The target is a bacterial cupin type-2 domain-containing protein, possibly a single domain of it.

Target sequence: MIAYDLSVEQEWNPKRHVEKILDTVEDGDVTVACWEPGQISPNHCHPNATEIYFCFEGGGVMRTPDQTIDVKPGAFIVHPPGELHEYENGPQRSLLFRVRYGDNFSTRIKDWPSQPDYERSTDDREYYPE

The starting design is a 66-residue minibinder: SSAETIRDYKQDLAGWEEHMELVRQAMARRGAPARERLGKMLKRQERVHAQTRRAYEEFLRELAAQ

A model of the two together, with the target as the first chain:
């Protein structure tokens, strides 16, 4: 049995959100992601990994090219490989559980609609089919 | 373009290095068996990082030969 308490594991950083790896399941990492109010995970994707988020406490706004959703406790979100996404935390501290698995965890940081003049690269279009 | 490819390689390598550091930190917080599971992940990550670095170095060599 693998067991953790996300409230016990929480960690905070005033300069950037915290991604605290707790353990592994198969070839994936298991993480508590912790945001102070207003912290943003910059628009990015993982071309070779899937991410699954579950919001345990707090919330904010999750944005992809095609969707924007309000994240609240109980929210369950899957980002398939190559899906660009940005998370903007709301006015409360947030704890999200994350599983990330795949061939590798490379990251592409890209401009986004929350940024003026956002444009997808050719590589991003190939990874994130319309 | 070559500039975009270089940027992508740099982002990949930096992302792997950050992830491996987070795994090392997790290992430092844990005893067995969690430390063993994390250690296997770290070895896998180290292999992928080395493969990516070799591919980047080869790309730079090919570019310089143009």
């Amino acid at each position: 049995m693998i067991a953790y308490d996300l409230s016990v594991e929480q960690e905070w950083n005033p300069k950037r959100h915290v991604e605290k790896i707790l353990d592994t399941v198969e070839d994936g990492d298991v993480t508590v992601a912790c945001w102070e109010p207003g912290q943003i995970s910059p628009n990015h994707c993982h071309p070779n990994a899937t991410e699954i988020y579950f919001c345990f406490e707090g919330g904010g706004v999750m944005r992809t090219p095609d969707q924007t959703i309000d994240v609240k406790p109980g929210a369950f979100i899957v980002h398939p490989p190559g899906e660009l996404h940005e998370y903007e935390n709301g006015p409360q501290r947030s704890l999200l559980f994350r599983v990330r698995y795949g061939d590798n965890f490379s990251t592409r940081i890209k401009d986004w609609p929350s940024q003026p003049d956002y444009e997808r690269s050719t590589d991003d279009r190939e990874y994130y089919p319309e | 373009s070559s500039a975009e490819t270089i940027r992508d390689y740099k982002q990949d390598l930096a992302g792997w290095e950050e992830h491996m550091e987070l795994v090392r930190q997790a290992m430092a917080r844990r005893g067995a068996p969690a430390r063993e599971r994390l250690g296997k992940m770290l070895k896998r990550q180290e292999r992928v990082h080395a493969q990516t670095r070799r591919a980047y170095e080869e790309f730079l060599r090919e570019l310089a030969a143009q």

Two binder helices, joined by a loop, lie against the target. Along helix 1, D8 and D12 form salt bridges with target R108, W16 rests on target N104 and F105, and L22 and A26 cover target I21. In the loop, R30 pairs with target E9. On helix 2, R37 and L38 meet target D23, while R44 reaches the target backbone at G102 and D103.

All structures and binding changes here are computational predictions, not observations. Each variant is compared with the baseline, the best design so far, and mutations are always in the binder.

## Variant 1

Q: What happens with R7Q, L38Q and R44K together?

A: Predicted affinity decreases sharply, and the model cannot place the binder reliably. In the baseline, R7 sits near the like-charged target K110, L38 lies against target D23, and R44 hydrogen-bonds to the target backbone. Losing the last two interactions may outweigh any relief of repulsion, but the mutations cannot be judged separately.

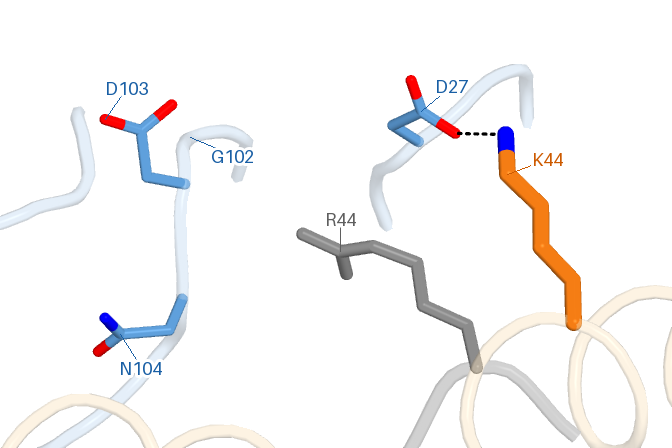
R44→K near target D27, G102, D103 and N104, with the old side chain gray, the new one orange and target residues blue. The close-ups each come from a single predicted structure, whose polar contacts are dashed; the text goes by what most predictions agree on, which may be fewer bonds.

## Variant 2

Q: How does D12→N fare on helix 1?

A: It is strongly disfavored by the calculation, and its position on the target becomes uncertain. D12 touches target S106 and pairs with target R108. Asparagine keeps the size but drops the charge, which suggests that the salt bridge matters.

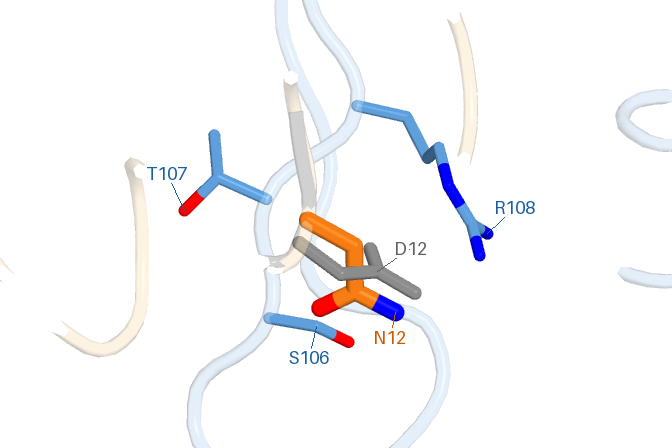
D12→N, laid onto the earlier design's pose, beside target S106, T107 and R108.

## Variant 3

Q: What does R44→M do on helix 2?

A: The predicted effect is negative, with no dependable pose. Methionine is long and flexible, but its side chain cannot replace arginine's hydrogen bonds to the target backbone at G102 and D103, a plausible cause.

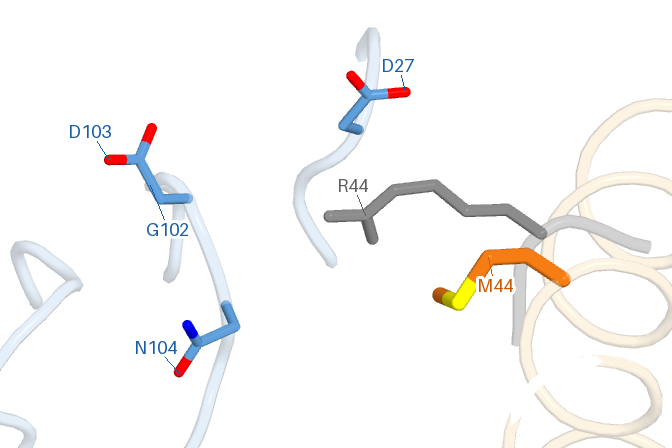
R44→M near target D27, G102, D103 and N104.

## Variant 4

Q: What follows from combining G15→S, E18→R and A34→V?

A: Predicted affinity increases. G15 had no stable contact, whereas S15 packs against target T107 and hydrogen-bonds to its backbone. Position 18 trades a salt bridge with target R16 for packing on target Y127 and Y128, aromatic rings that suit arginine's flat end. On helix 2, V34 sits against target D23, which alanine only grazed.

Any of these could contribute, despite R44 losing its bond to target G102. All three mutations enter the baseline.

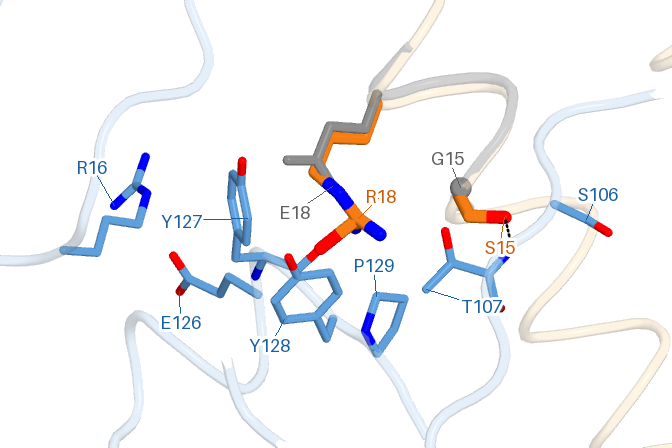
E18→R and G15→S with target R16, T107, Y127 and Y128.

## Variant 5

Q: What is the effect of M20→L on helix 1?

A: The calculation favors it, and it is carried forward. Neither side chain holds a contact with the target. Elsewhere, W16 gains a hydrogen bond to target N104, while R18 loses target Y128 and H19 loses its packing on target I21 and its bond to target D29. These mixed changes do not explain the gain.

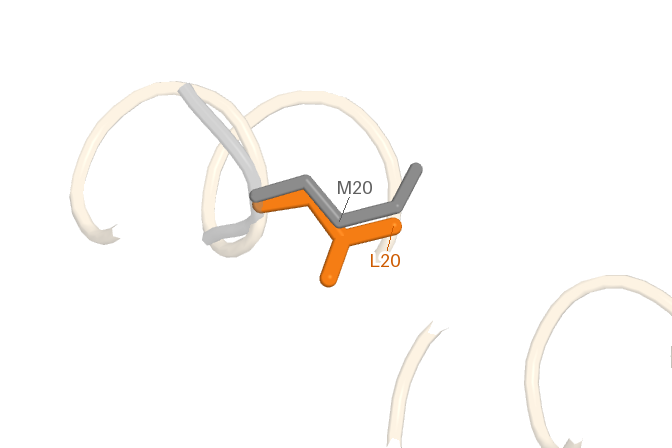
M20→L, with no target residue close enough to be drawn.

## Variant 6

Q: How does the binder respond to L22→I, V23→Q and R30→Q?

A: It is much less likely to bind, by the model, which finds no convincing placement. L22 covered target I21, V23 only brushed it, and R30 lay on target Y4 while pairing with target E9. Glutamine cannot form that salt bridge, and branched isoleucine suits a helix less well than leucine. Either could be responsible.

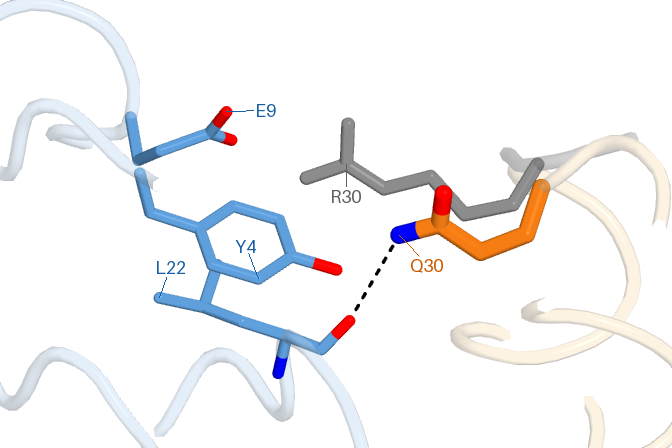
R30→Q near target Y4, E9 and L22.

## Variant 7

Q: What comes of K40→A on helix 2?

A: The predicted effect is positive, so A40 joins the baseline. Position 40 makes no lasting target contact before or after. R18 regains target Y128, while D8 loses its salt bridge to target K110 and A14 leaves target P129. Alanine may steady the helix, but the contacts give no clear reason.

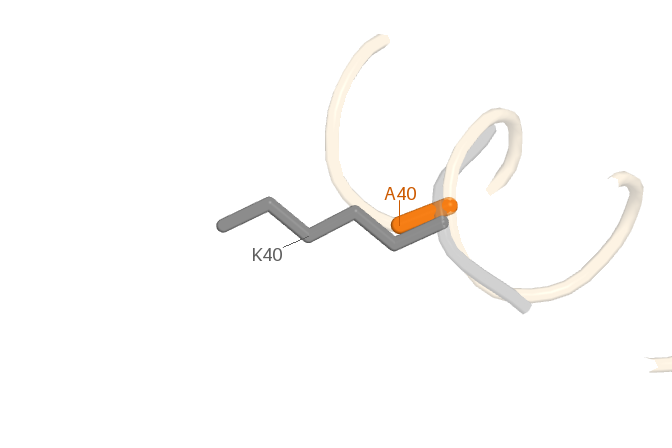
K40→A, with no target residue within drawing range.

## Variant 8

Q: How is L38→Y scored on helix 2?

A: Predicted affinity falls steeply. Leucine packs against target D23, and tyrosine extends that contact to target I21 and T24. Other binder residues also gain packing, so lost contacts are not the explanation. The bulky ring may simply fit this strand less comfortably.

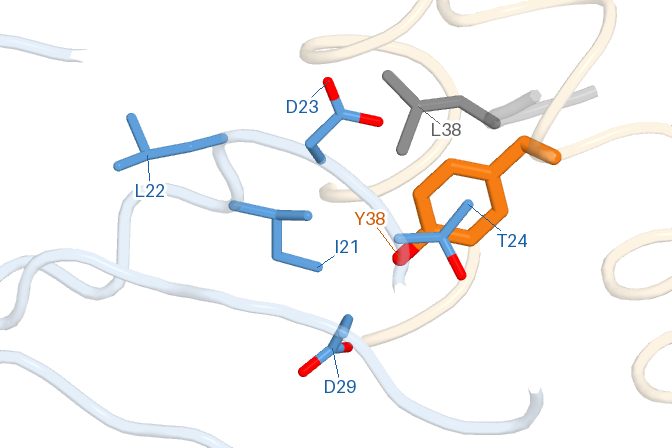
L38→Y beside target I21, D23 and T24.

## Variant 9

Q: What do R37→G, R44→L and V48→A do to helix 2's interface?

A: The set is disfavored by the calculation. Glycine gives up R37's packing on target I2 and its salt bridge with target D23. R44, which in this baseline pairs with target D27, becomes a leucine that hardly reaches it. A48 still touches target N104, and helix 1 contacts rearrange. Removing positive charges from an acidic surface is a likely cost.

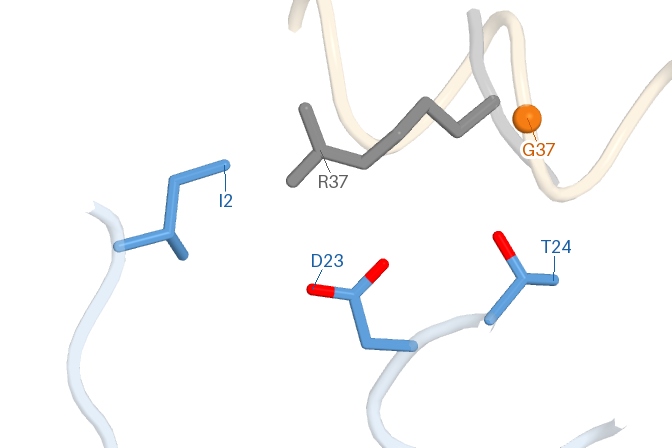
R37→G near target I2, D23 and T24.

## Variant 10

Q: What results from R18→F, R30→L and R44→K?

A: Predicted affinity decreases greatly, and no reliable pose emerges. R18 packed on target Y127 and Y128 and hydrogen-bonded to the Y127 backbone, while R30 and R44 paired with target E9 and D27. Phenylalanine and leucine cannot supply those polar links, though lysine keeps its charge. Which mutation matters most is unresolved.

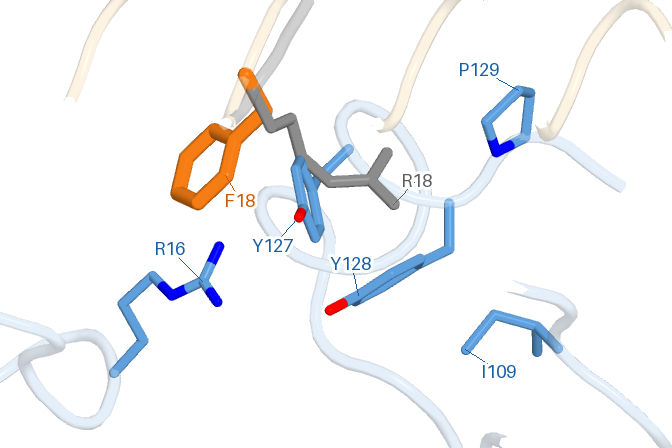
R18→F near target Y127, Y128 and P129.

## Variant 11

Q: What happens with R18→P on helix 1?

A: The predicted effect is strongly negative. Proline still touches target Y127 but loses the backbone hydrogen bond and the packing on target Y128. Nearby, W16 loses its bond to target N104 and its contact with target S106. Proline interrupts helical hydrogen bonding, so distortion may add to the loss of arginine.

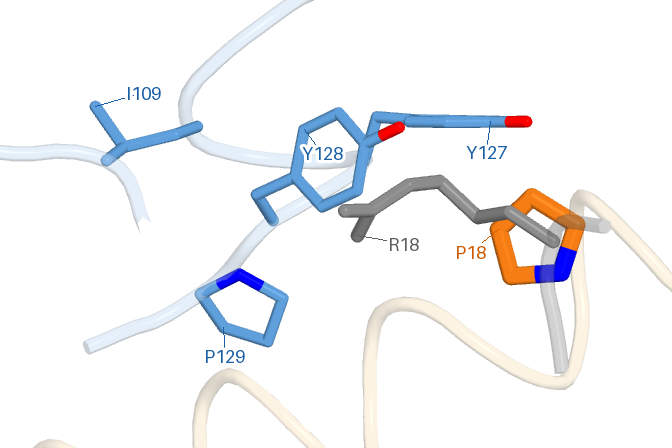
P18 in place of R18, near target Y127, Y128 and P129.

## Variant 12

Q: How do D8→L, R44→E and V48→Y fare together?

A: This variant is less likely to bind, by the model. L8 abandons the salt bridge with target R108, and E44 makes no stable contact where arginine paired with target D27. Y48 packs on target D103 as well as N104, while S15 and W16 lose hydrogen bonds. The lost charge pairs probably outweigh the added packing.

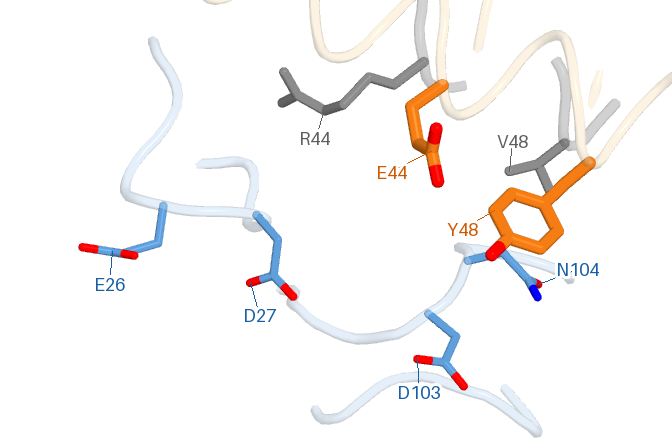
V48→Y and R44→E near target D27, D103 and N104.

## Variant 13

Q: What does V34→L do on helix 2?

A: The calculation disfavors it heavily. Both residues pack against target D23, and L38 even gains contact with target T24. The contacts do not account for so large a drop, though the longer side chain may be harder to accommodate.

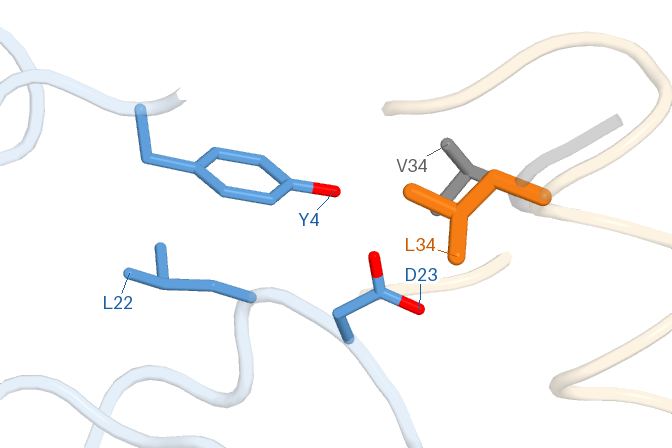
V34→L beside target Y4, L22 and D23.

## Variant 14

Q: What is the effect of A26→N on helix 1?

A: Predicted affinity drops sharply. Asparagine keeps alanine's packing on target I21 and adds a hydrogen bond to its backbone. However, R29 loses its own bond to that backbone and its packing on target K20, pairing with target E11 instead. The new bond seems to displace an existing one, and asparagine is also a poorer helix former.

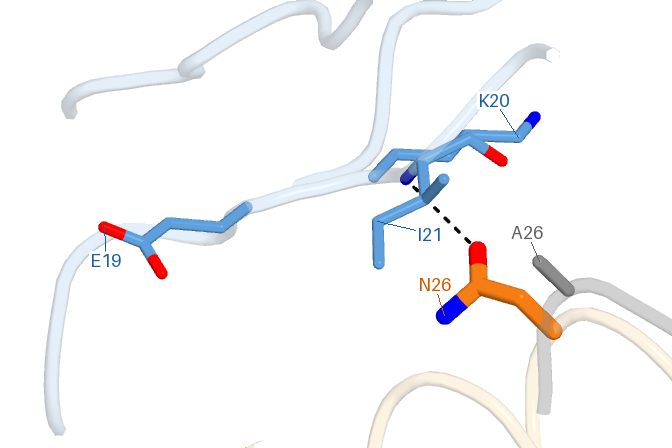
A26→N beside target E19, K20 and I21.

## Variant 15

Q: How does helix 1 respond to D12→N, W16→Y and L22→R?

A: The predicted effect is large and negative. N12 hydrogen-bonds to target S106 but loses the salt bridge with target R108. Y16 keeps tryptophan's packing without its bond to target N104, and R22 leaves target I21 for target Y127. D12→N was already costly alone in the starting design, so it may explain much of this.

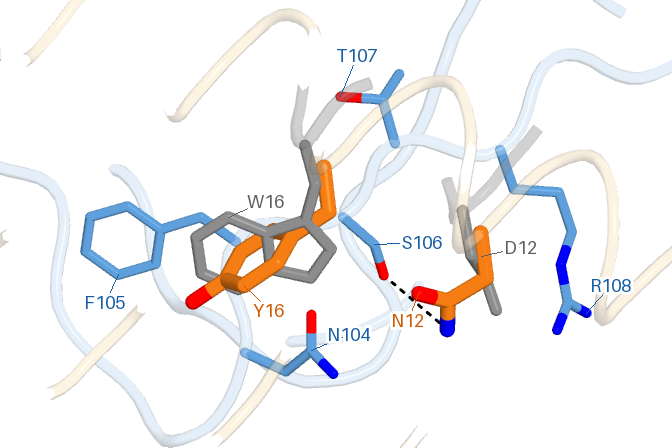
W16→Y and D12→N with target N104, F105, S106 and R108.

## Variant 16

Q: What follows from D12→Y, R18→K and R44→N?

A: The binder is far less likely to bind, by the model, and its pose shifts. Y12 touches target S106 but no longer pairs with target R108. K18 keeps the packing and backbone bond at target Y127 but loses Y128, and N44 loses the link to target D27. The missing salt bridges may be what lets the binder move.

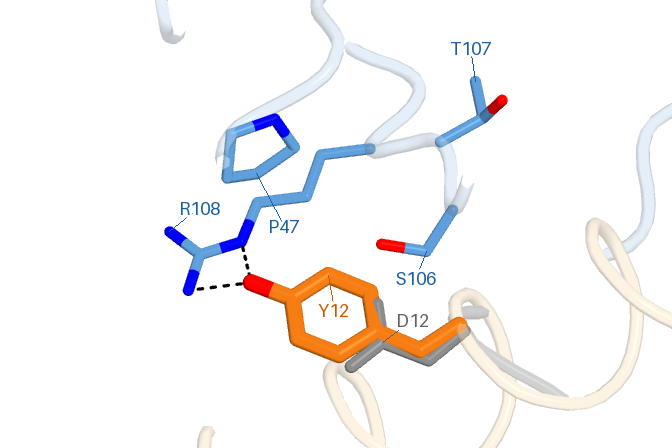
D12→Y near target S106, T107 and R108.

## Variant 17

Q: What comes of R18→Y on helix 1?

A: Predicted affinity decreases. Tyrosine hydrogen-bonds to target R16, giving up arginine's packing on target Y127 and Y128 and its bond to the Y127 backbone. That tyrosine pair appears to be the more valuable partner for this position.

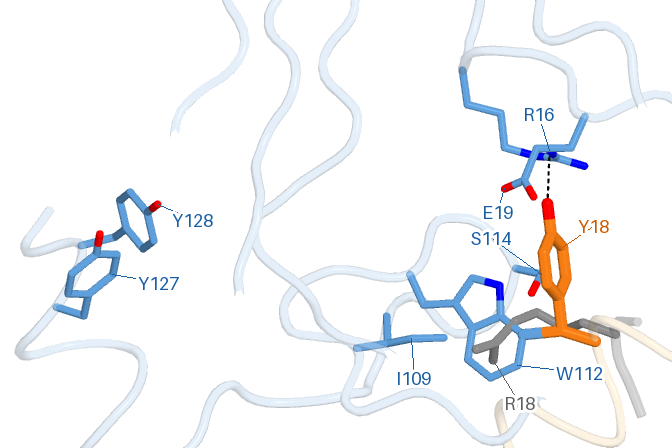
R18→Y among target R16, Y127 and Y128.

## Variant 18

Q: What happens with H19→Y, L38→R and R44→E?

A: They are strongly disfavored by the calculation, and the pose is left undetermined. H19 rested on target F105, L38 on target D23, and R44 paired with target D27. Glutamate could repel D27 and the larger residues could crowd their sites, but no single cause is isolated.

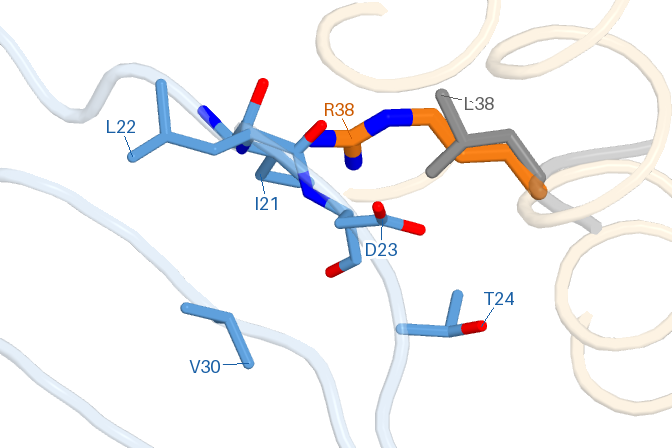
L38→R, laid onto the earlier design's pose, near target I21, D23 and T24.

## What the predictions favor

The best design is variant 7, which carries G15→S, E18→R, M20→L, A34→V and K40→A. Its predicted affinity is far above that of the starting design, and its modelled interface is confident.

Final sequence: SSAETIRDYKQDLASWERHLELVRQAMARRGAPVRERLGAMLKRQERVHAQTRRAYEEFLRELAAQ

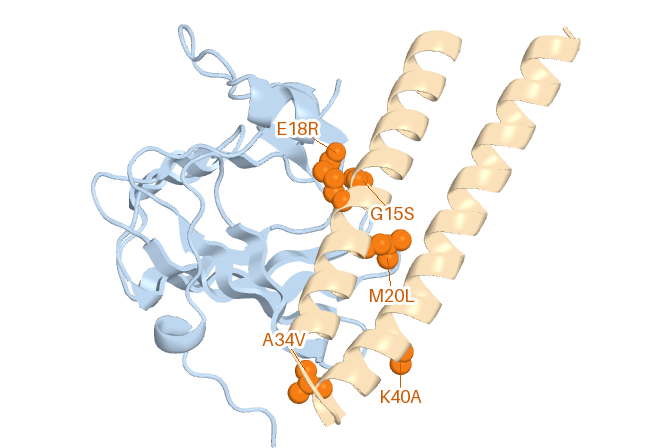
The whole final complex, with the target pale blue, the binder pale orange and side chains that differ from the start as orange spheres.

On helix 1, the predictions favor acidic residues at 8 and 12 facing target R108, with the clearest evidence for D12. Arginine is preferred at 18, where it both packs on target Y127 and Y128 and bonds to the backbone. The best design also uses S15 against target T107, W16 across target N104 to S106, and R7, Q11 and R29 for further backbone hydrogen bonds, although none of these is tested alone.

In the loop and helix 2, the predictions favor arginines at 30, 37 and 44, opposite target E9, D23 and D27. Only position 44 is mutated by itself. Along the target strand from I21 to D23, nonpolar side chains of modest size are preferred: A26, V34 and L38, with L22 alongside. Away from the interface, L20 and A40 are favored for reasons the contacts leave open.

The predictions argue against neutralizing or reversing these charge pairs, putting proline at 18, and enlarging the residues at 26, 34 or 38, even when the larger side chain adds contacts.